The target is the bacterial large ribosomal subunit protein bL21: MTIAVIATGGKQYIVTKDTKVRVEKIDGKKGDTVTFDTVLLIADDAGKACKLGTPKIAGAVVTAKILRQGRAKKVIIGKYKNKTRYRRTQGHKQYFTEVEISNIQEKKG

The starting binder is an antibody Fv: VH: EVQLVESGPGLVQPSQSLSITCTVSGFSLSDSIIHWVRQSPGKGLEWLGVILPFGATKYNAAFISRLSITKDNSKSQVFFKMNSLQPNDTAVYYCDRDDVTYGGFDYWGQGTLVTVSA VL: DVLMTQSPLSLPVSLGDQASISCRSSQTLLSSKGNNYLEWYLQKPGQSPKLLIYKASNRAYGVPDRFSGSGSGTDFTLKISRVEAEDLGVYYCFQSLKLERTFGGGTKLEIK

The two are predicted to dock like this:
């Protein structure tokens, strides 16, 4: 079982073939194929025979199929005690794209 | 010589946060996979989570809401933080190196006991 | 999660006896490459666990040949051909096929 670490939308995700992953929103509709070309790590057998990128593995790609677009709530509240630097951070709904991993390719070649 | 050494607070009050530092030597943290495990009289050995070389993490589902693992490769340190401790979180906490070639954890820290007062 | 079930939970023995410990997983631990990612650890009192067996049947460095692992898929066994005092402690099976590692509940090997 091959695992990969992909980076997209400023976040990293551990993925394997046929698993569902929620990533930062990607434009598209159900059934569209997406390609993740920033692959930081590929390993066999849950971390065995590990290949590391420097920082990404040249030529490696992960392909996936969009299952749905969705939305999640996240509330972040922060205050500063200095009254000249008063800031309120309100939560907003964070959009995500749920994908199903189709393939992990070490090199396109 | 490969070593992992856990450093933690010993005693934690209920509802407080736990922070443990794992300091590694004898190998490059930037290339390594580090796991966290705890051991308690009631639950034996429990896997808590893992941090991969580039910082991606995976957590035991029972702990995902209150657990954070991070690291600083330049300091050779892995940081374990768990919020909202209760007395049943009393355990010895270990950091472990993944044996990426043969399987299992080839090196364990000595462990640090964390007691959550009743 | 892959559930790991050990039996027995306690195994009292006399020195020199053969001991046998069973581990069953809720999912196959046989990888697509033909390896069974099942490990055995021994934890002696006051110590961290030590690796005894990796990939179901391979002894780790320095482990005496009286320890043997066997099994495949979901059913695994650790055998000790002649128990010595240094073998006493708690034995754990462990799966390393999934990134989310899981341990068995442990088997205490003790003198009766």
């Amino acid at each position: 079982m091959t695992i990969a670490v992909i980076a997209t939308g400023g976040k990293q995700y551990i993925v394997t073939k046929d698993t569902k992953v929620r990533v930062e929103k990607i434009d598209g509709k159900k059934g569209d194929t997406v390609t993740f070309d920033t692959v930081l790590l590929i390993a066999d057998d849950a971390g065995k025979a590990c290949k590391l990128g420097t920082p990404k593995i040249a030529g490696a790609v992960v392909t996936a199929k969009i299952l749905r677009q969705g939305r999640a709530k996240k509330v972040i509240i922060g205050k500063y005690k200095n009254k000249t630097r008063y800031r309120r951070t309100q939560g907003h709904k964070q959009y995500f794209t749920e994908v199903e991993i189709s393939n992990i390719q070490e090199k396109k070649g | 010589e490969v070593q992992l050494v856990e450093s933690g607070p010993g005693l934690v009050q209920p509802s407080q946060s736990l922070s443990i530092t794992c300091t590694v030597s004898g190998f490059s943290l930037s290339d390594s996979i580090i796991h966290w495990v705890r051991q308690s009289p009631g639950k034996g050995l429990e896997w808590l989570g893992v941090i991969l070389p580039f910082g991606a993490t995976k957590y035991n589902a029972a702990f995902i809401s209150r657990l954070s693992i991070t690291k600083d490769n330049s300091k050779s340190q892995v940081f374990f933080k768990m919020n909202s401790l209760q007395p049943n979180d009393t355990a010895v906490y270990y950091c472990d190196r993944d044996d990426v070639t043969y399987g299992g954890f080839d090196y364990w820290g000595q462990g640090t006991l964390v007691t959550v007062s009743a | 999660d892959v559930l790991m079930t050990q039996s027995p939970l306690s195994l009292p023995v006399s020195l020199g006896d053969q001991a046998s410990i069973s581990c069953r997983s809720s999912q196959t631990l046989l990888s697509s490459k033909g390896n069974n990612y099942l490990e055995w650890y021994l934890q002696k009192p006051g110590q961290s666990p030590k690796l005894l067996i990796y990939k179901a049947s391979n002894r780790a460095y320095g482990v005496p040949d009286r320890f043997s692992g066997s099994g495949s898929g979901t059913d695994f066994t650790l055998k000790i051909s002649r128990v010595e005092a240094e073998d006493l402690g708690v034995y754990y099976c462990f799966q390393s096929l999934k990134l989310e590692r899981t341990f068995g509940g442990g088997t205490k090997l003790e003198i009766k």

The site combines strands and loops. The target's strands supply hydrophobic Ile3, Val5, Ile14, Leu40 and Leu41, along with Gln12 and Asp44. Its loops add Met1, Leu52, Gly53, Pro55 and a stretch from Asp45 to Cys50 that includes the positively charged Lys48.

Binder residues carry H: for the heavy chain or L: for the light chain, and target residues have no prefix. Numbering is sequential along each chain, not by an antibody scheme. Every structure and outcome here is computed, and none is measured. Each step edits the reference, meaning the best design so far.

In CDR-L1, L:Tyr37 hydrogen-bonds to Asp45 and rests against both Asp45 and Lys48. Would L:Tyr37→Pro hurt how this binder sticks to the target? No, it is predicted to have no real effect, and the starting design remains the reference. Proline makes no lasting contact with the target, which suggests that the tyrosine's interactions bring little net benefit.

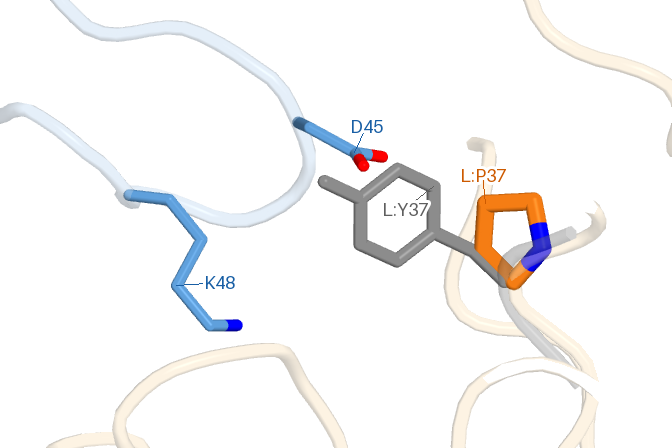
L:Tyr37→Pro beside Asp45 and Lys48, with the old side chain gray, the new one orange and target residues blue. Only one of the repeated predictions is pictured each time, with dashes for its possible hydrogen bonds; the text follows the consensus of the predictions, so the two can differ.

In CDR-L3, L:Ser96 grazes Asp45, Ala46 and Lys48, while L:Leu97 grazes Met1, Asp45 and Ala46. Does a variant with L:Ser96→Asn and L:Leu97→Met bind more tightly than the reference? No, less tightly, according to the prediction, so both edits are dropped. The variant has no reliable modelled placement on the target, leaving no contacts to explain the loss, and neither edit can be blamed alone.

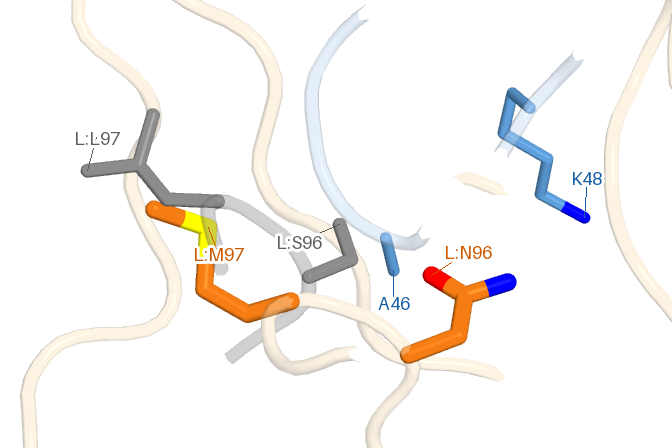
L:Ser96→Asn and L:Leu97→Met, shown with Ala46 and Lys48.

Would L:Tyr37→Leu, which removes the ring lying against Asp45 and Lys48, be a step backward? No, it is a predicted step forward, and this design becomes the reference. Leucine loses the hydrogen bond to Asp45 and only brushes Ala46 and Lys48. A smaller side chain may sit more comfortably beside this target loop, with proline's backbone constraints perhaps cancelling that advantage.

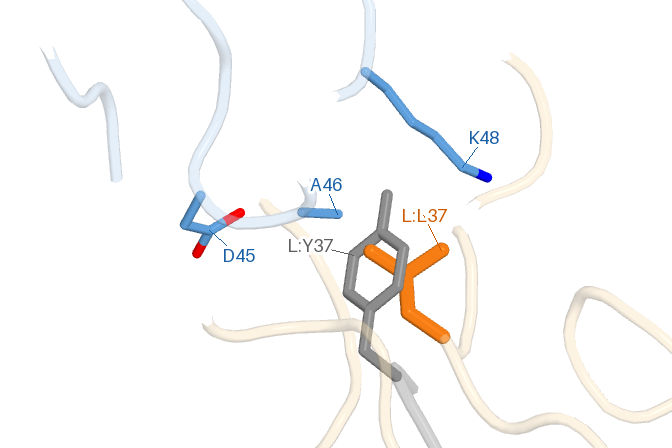
L:Tyr37→Leu, shown with Asp45, Ala46 and Lys48.

H:Pro53, in CDR-H2, nestles against Leu41 and Leu52. Does H:Pro53→Val undermine what the reference already does well? Yes, predicted binding falls sharply, and proline stays. No dependable bound arrangement emerges. Since valine is also hydrophobic, the likely lesson is that proline's ring shape or its restraint on the backbone matters here.

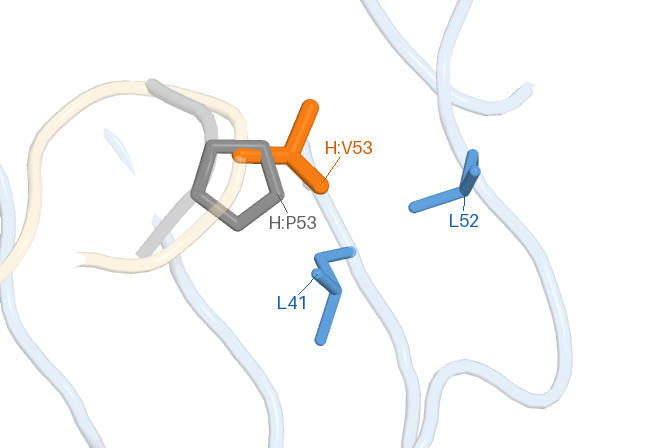
H:Pro53→Val, shown with Leu41 and Leu52.

L:Lys98 makes only glancing contact with Met1 and Asp45. Does L:Lys98→Gln improve binding, or is it a liability? It is predicted to be a severe liability and is discarded. The binder can no longer be placed with confidence. Losing a positive charge near acidic Asp45 may contribute, but such faint contacts do not explain so large an effect.

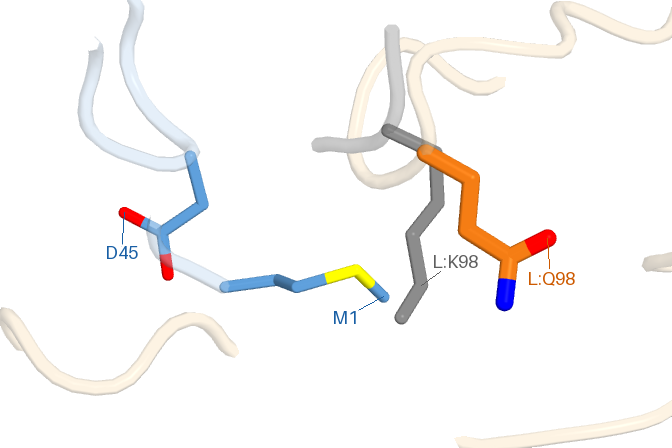
L:Lys98→Gln, shown with Met1 and Asp45.

In the reference, H:Val100 of CDR-H3 skims Gly47, Lys48 and Ala49, and L:Leu37 skims Ala46 and Lys48. Would H:Val100→Leu together with the reversal L:Leu37→Tyr hurt the binder's hold? No, little change is expected, and the reference stands. The new leucine brushes Gly47 and Lys48, and the tyrosine settles against Ala46 and Lys48, while elsewhere H:Phe54 loses its packing against Pro55. Gains and losses may offset each other, but the pair hides what each edit does.

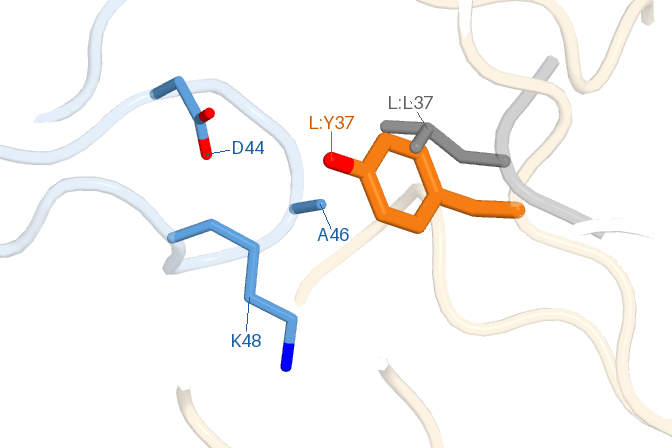
L:Leu37→Tyr, shown with Asp44, Ala46 and Lys48.

L:Leu37 lies just within reach of Ala46 and Lys48, as L:Leu97 does of Asp45 and Ala46. Does the variant with L:Leu37→Thr and L:Leu97→Asn bind more tightly than the reference? Yes, it is predicted to, and both edits carry forward. Threonine has no persistent target contact, and asparagine keeps the same light ones as before, so new contacts do not explain the gain. Polar groups may suit these loosely packed positions better than leucines, though neither edit can claim the credit alone.

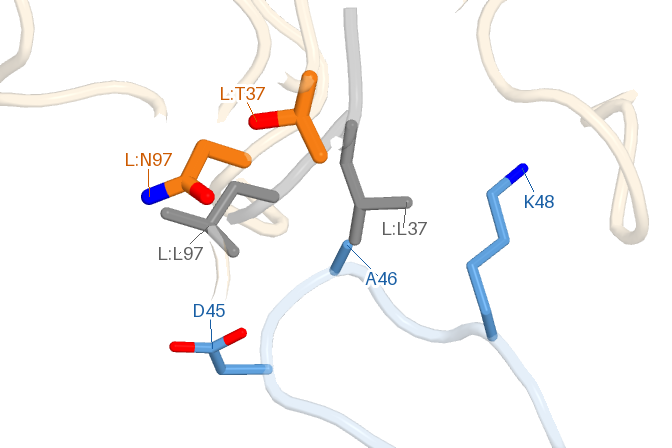
L:Leu97→Asn and L:Leu37→Thr, shown with Asp45, Ala46 and Lys48.

H:Asp31, in CDR-H1, leans on the target's Leu52, whereas H:Tyr102, in CDR-H3, has no regular partner on the target. Would H:Asp31→Glu with H:Tyr102→Glu set the binder back? No, computed binding improves, and the pair joins the reference. H:Glu31 still leans on Leu52, and H:Glu102 forms no stable contact. Longer reach at H:31 or added negative charge at H:102 might help, but the unchanged contacts cannot settle the matter.

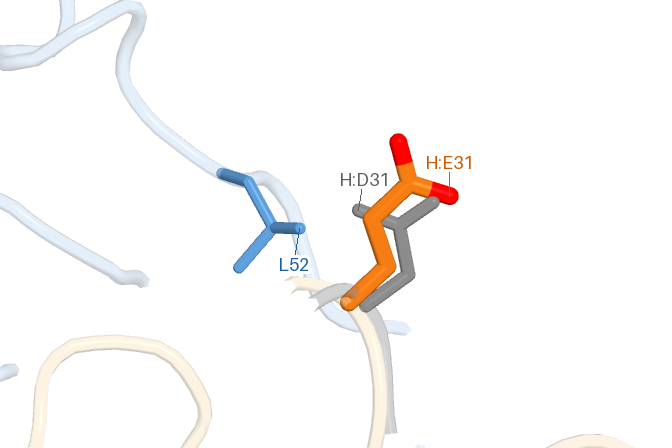
H:Asp31→Glu, shown with the target's Leu52.

H:Phe54 lies against Leu40 and Leu52 and hydrogen-bonds through its backbone to Gln12. L:Leu99 presses on Ile14 and shares a backbone-to-backbone hydrogen bond with Asp45. Do H:Phe54→Met and L:Leu99→Phe undermine the reference? Yes, the prediction is far worse, and neither is kept. The complex has no trustworthy modelled structure. Both edits preserve hydrophobic character while changing shape, so a poor fit at either position, or both, is plausible.

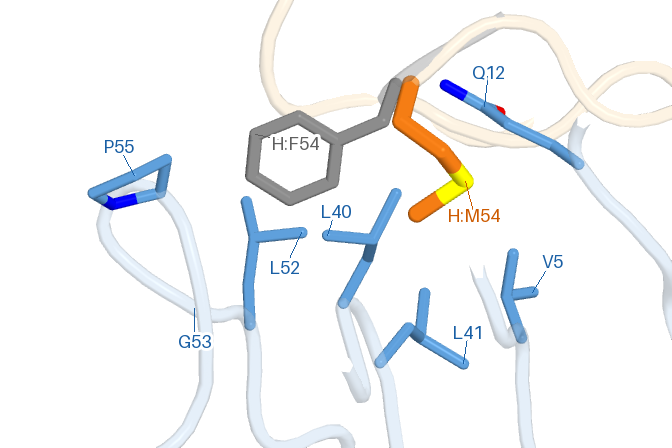
H:Phe54→Met, shown with Val5, Gln12, Leu40, Leu41, Leu52, Gly53 and Pro55.

Does H:Pro53→Arg, replacing the ring that sits on Leu41 and Leu52, improve binding, or is it a liability? It is a major predicted liability, so proline again stays. The variant finds no convincing position on the target. A long, charged side chain is a poor match for leucines, but valine's failure suggests that losing proline is itself the shared problem.

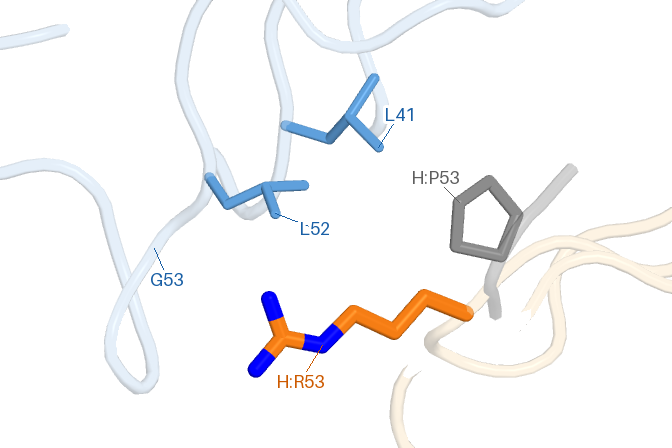
H:Pro53→Arg, shown with Leu41, Leu52 and Gly53.

Would L:Leu99→Phe alone, at the residue that meets Ile14 and the backbone of Asp45, hurt how the binder sticks? Yes, it is predicted to hurt greatly, and leucine is retained. The bound arrangement becomes uncertain, perhaps because the larger ring cannot fit against Ile14 while the backbone bond holds. This edit is enough to produce a loss like that of the earlier pair, so the effect of H:Phe54→Met remains unknown.

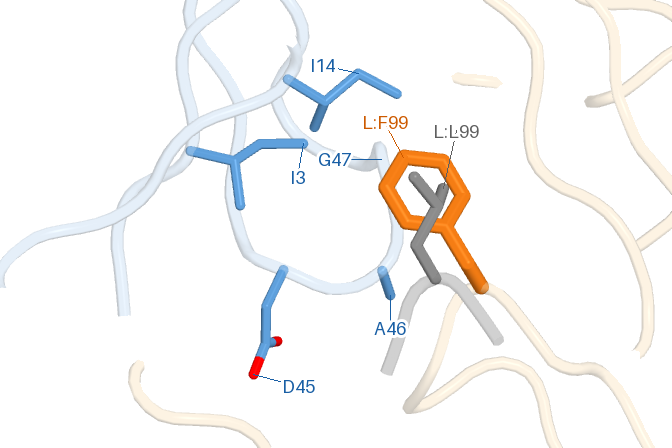
L:Leu99→Phe, shown with Ile3, Ile14, Asp45, Ala46 and Gly47.

L:Ser96 now only grazes Ala46. Does the L:Ser96→Met variant bind more tightly than the reference? Yes, its modelled binding is tighter, and it becomes the new reference. Methionine lightly touches Ala46 and Lys48, and in the other chain H:Gly103 gains a backbone hydrogen bond to Lys48. The longer, nonpolar side chain may help position that lysine against CDR-H3. The earlier asparagine here came with another edit, so it offers no clean comparison.

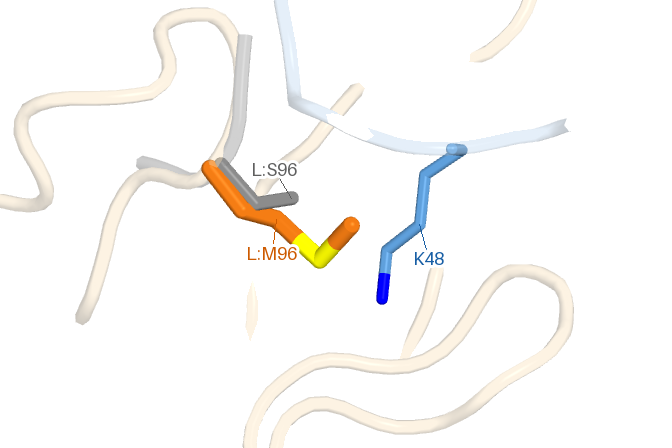
L:Ser96→Met, shown with Lys48.

H:Val100 has no consistent target contact in this reference. Would H:Val100→Ile be a step backward? Yes, predicted binding worsens, and valine stays. Isoleucine does form a backbone-to-backbone hydrogen bond with Ala49, as valine does in the starting design. The contacts therefore leave the loss unexplained, and they show that an added bond need not mean a better design.

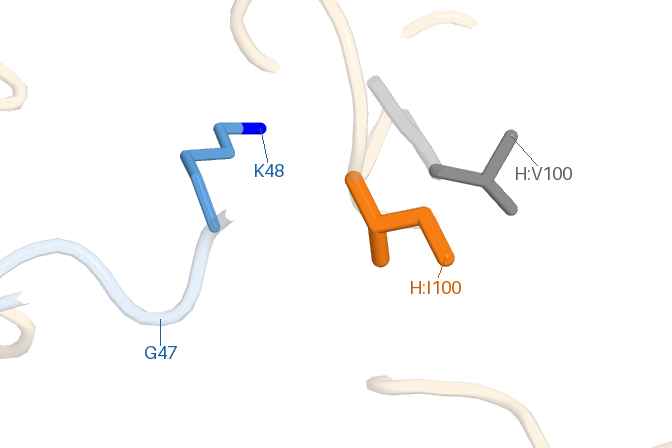
H:Val100→Ile, shown with Gly47 and Lys48.

H:Gly103 holds Lys48 through a backbone hydrogen bond. Does H:Gly103→Leu undermine what the reference does well? No, it is expected to keep pace, and with no gain the glycine is kept. Leucine makes the same bond, which needs no particular side chain, and that probably explains the tolerance.

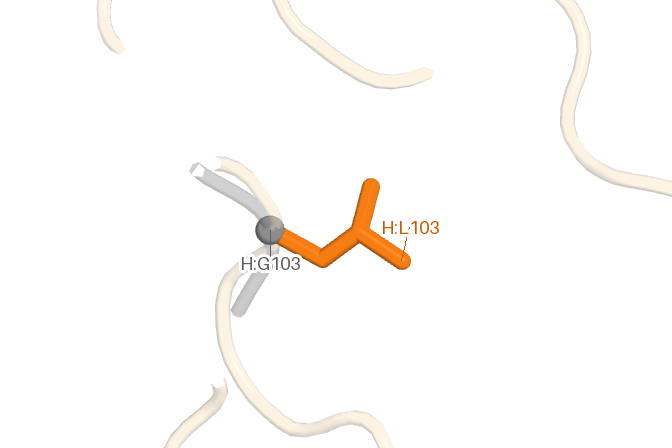
H:Gly103→Leu, with no target residue near enough to be drawn.

H:Lys58, in CDR-H2, just reaches Ile14. Does H:Lys58→Arg improve binding, or is it a liability? It is a liability in the prediction, and lysine remains. Arginine both lies against Ile14 and hydrogen-bonds to its backbone, so the contacts alone do not account for the result. Fixing a bulky charged group in place and stripping away its water may cost more than these interactions return.

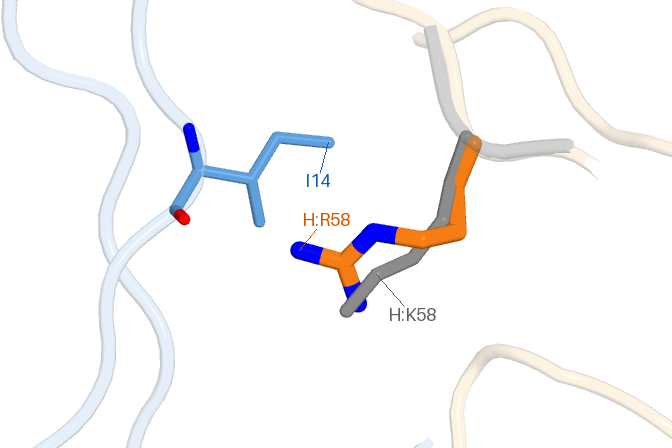
H:Lys58→Arg, shown with Ile14.

The best design overall differs from the start by H:Asp31→Glu, H:Tyr102→Glu, L:Tyr37→Thr, L:Ser96→Met and L:Leu97→Asn. It is predicted to bind far better, and its interface is modelled with confidence.

Its sequence is: VH: EVQLVESGPGLVQPSQSLSITCTVSGFSLSESIIHWVRQSPGKGLEWLGVILPFGATKYNAAFISRLSITKDNSKSQVFFKMNSLQPNDTAVYYCDRDDVTEGGFDYWGQGTLVTVSA VL: DVLMTQSPLSLPVSLGDQASISCRSSQTLLSSKGNNTLEWYLQKPGQSPKLLIYKASNRAYGVPDRFSGSGSGTDFTLKISRVEAEDLGVYYCFQMNKLERTFGGGTKLEIK

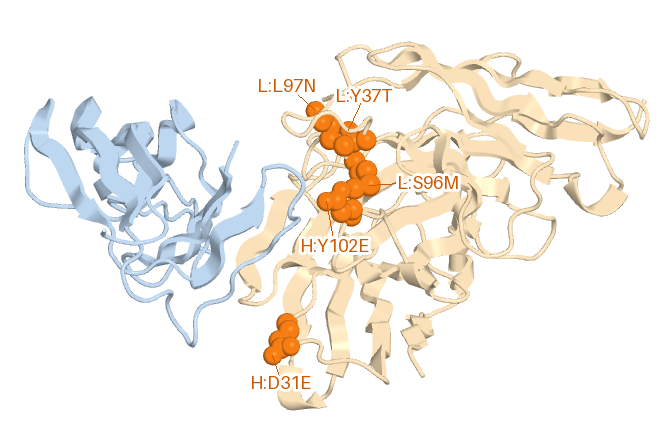
The whole final complex, with the target pale blue, the binder pale orange and side chains that differ from the start as orange spheres.

What, then, does this target want from a binder? The predictions favor closely fitted hydrophobic side chains: H:Pro53 against Leu41 and Leu52, H:Phe54 against Leu40 and Leu52, H:Ala56 against Val5 and Ile14, and both H:Leu52 and L:Leu99 against Ile14. Backbone hydrogen bonds secure this packing, linking H:Phe54 and H:Ala56 to Gln12 and L:Leu99 to Asp45. Single edits support the need for proline at H:53 and leucine at L:99, while the other roles rest on the modelled structure.

At the target's charged loop, the favored design meets Lys48 with a salt bridge from acidic H:Asp98 and backbone hydrogen bonds from H:Asp99 and H:Gly103. L:Arg101 bonds to the backbone of Ala46 despite lying near the like charge of Lys48. Around this core, the predictions favor methionine at L:96, lysine at L:98, the polar pair L:Thr37 and L:Asn97, and the acidic pair H:Glu31 and H:Glu102, with each pair supported only as a unit.

They argue against valine or arginine at H:53, phenylalanine at L:99 and glutamine at L:98, and less strongly against isoleucine at H:100 and arginine at H:58. Overall, they favor preserving the hydrophobic core and tuning its edges, without assuming that an extra contact will help.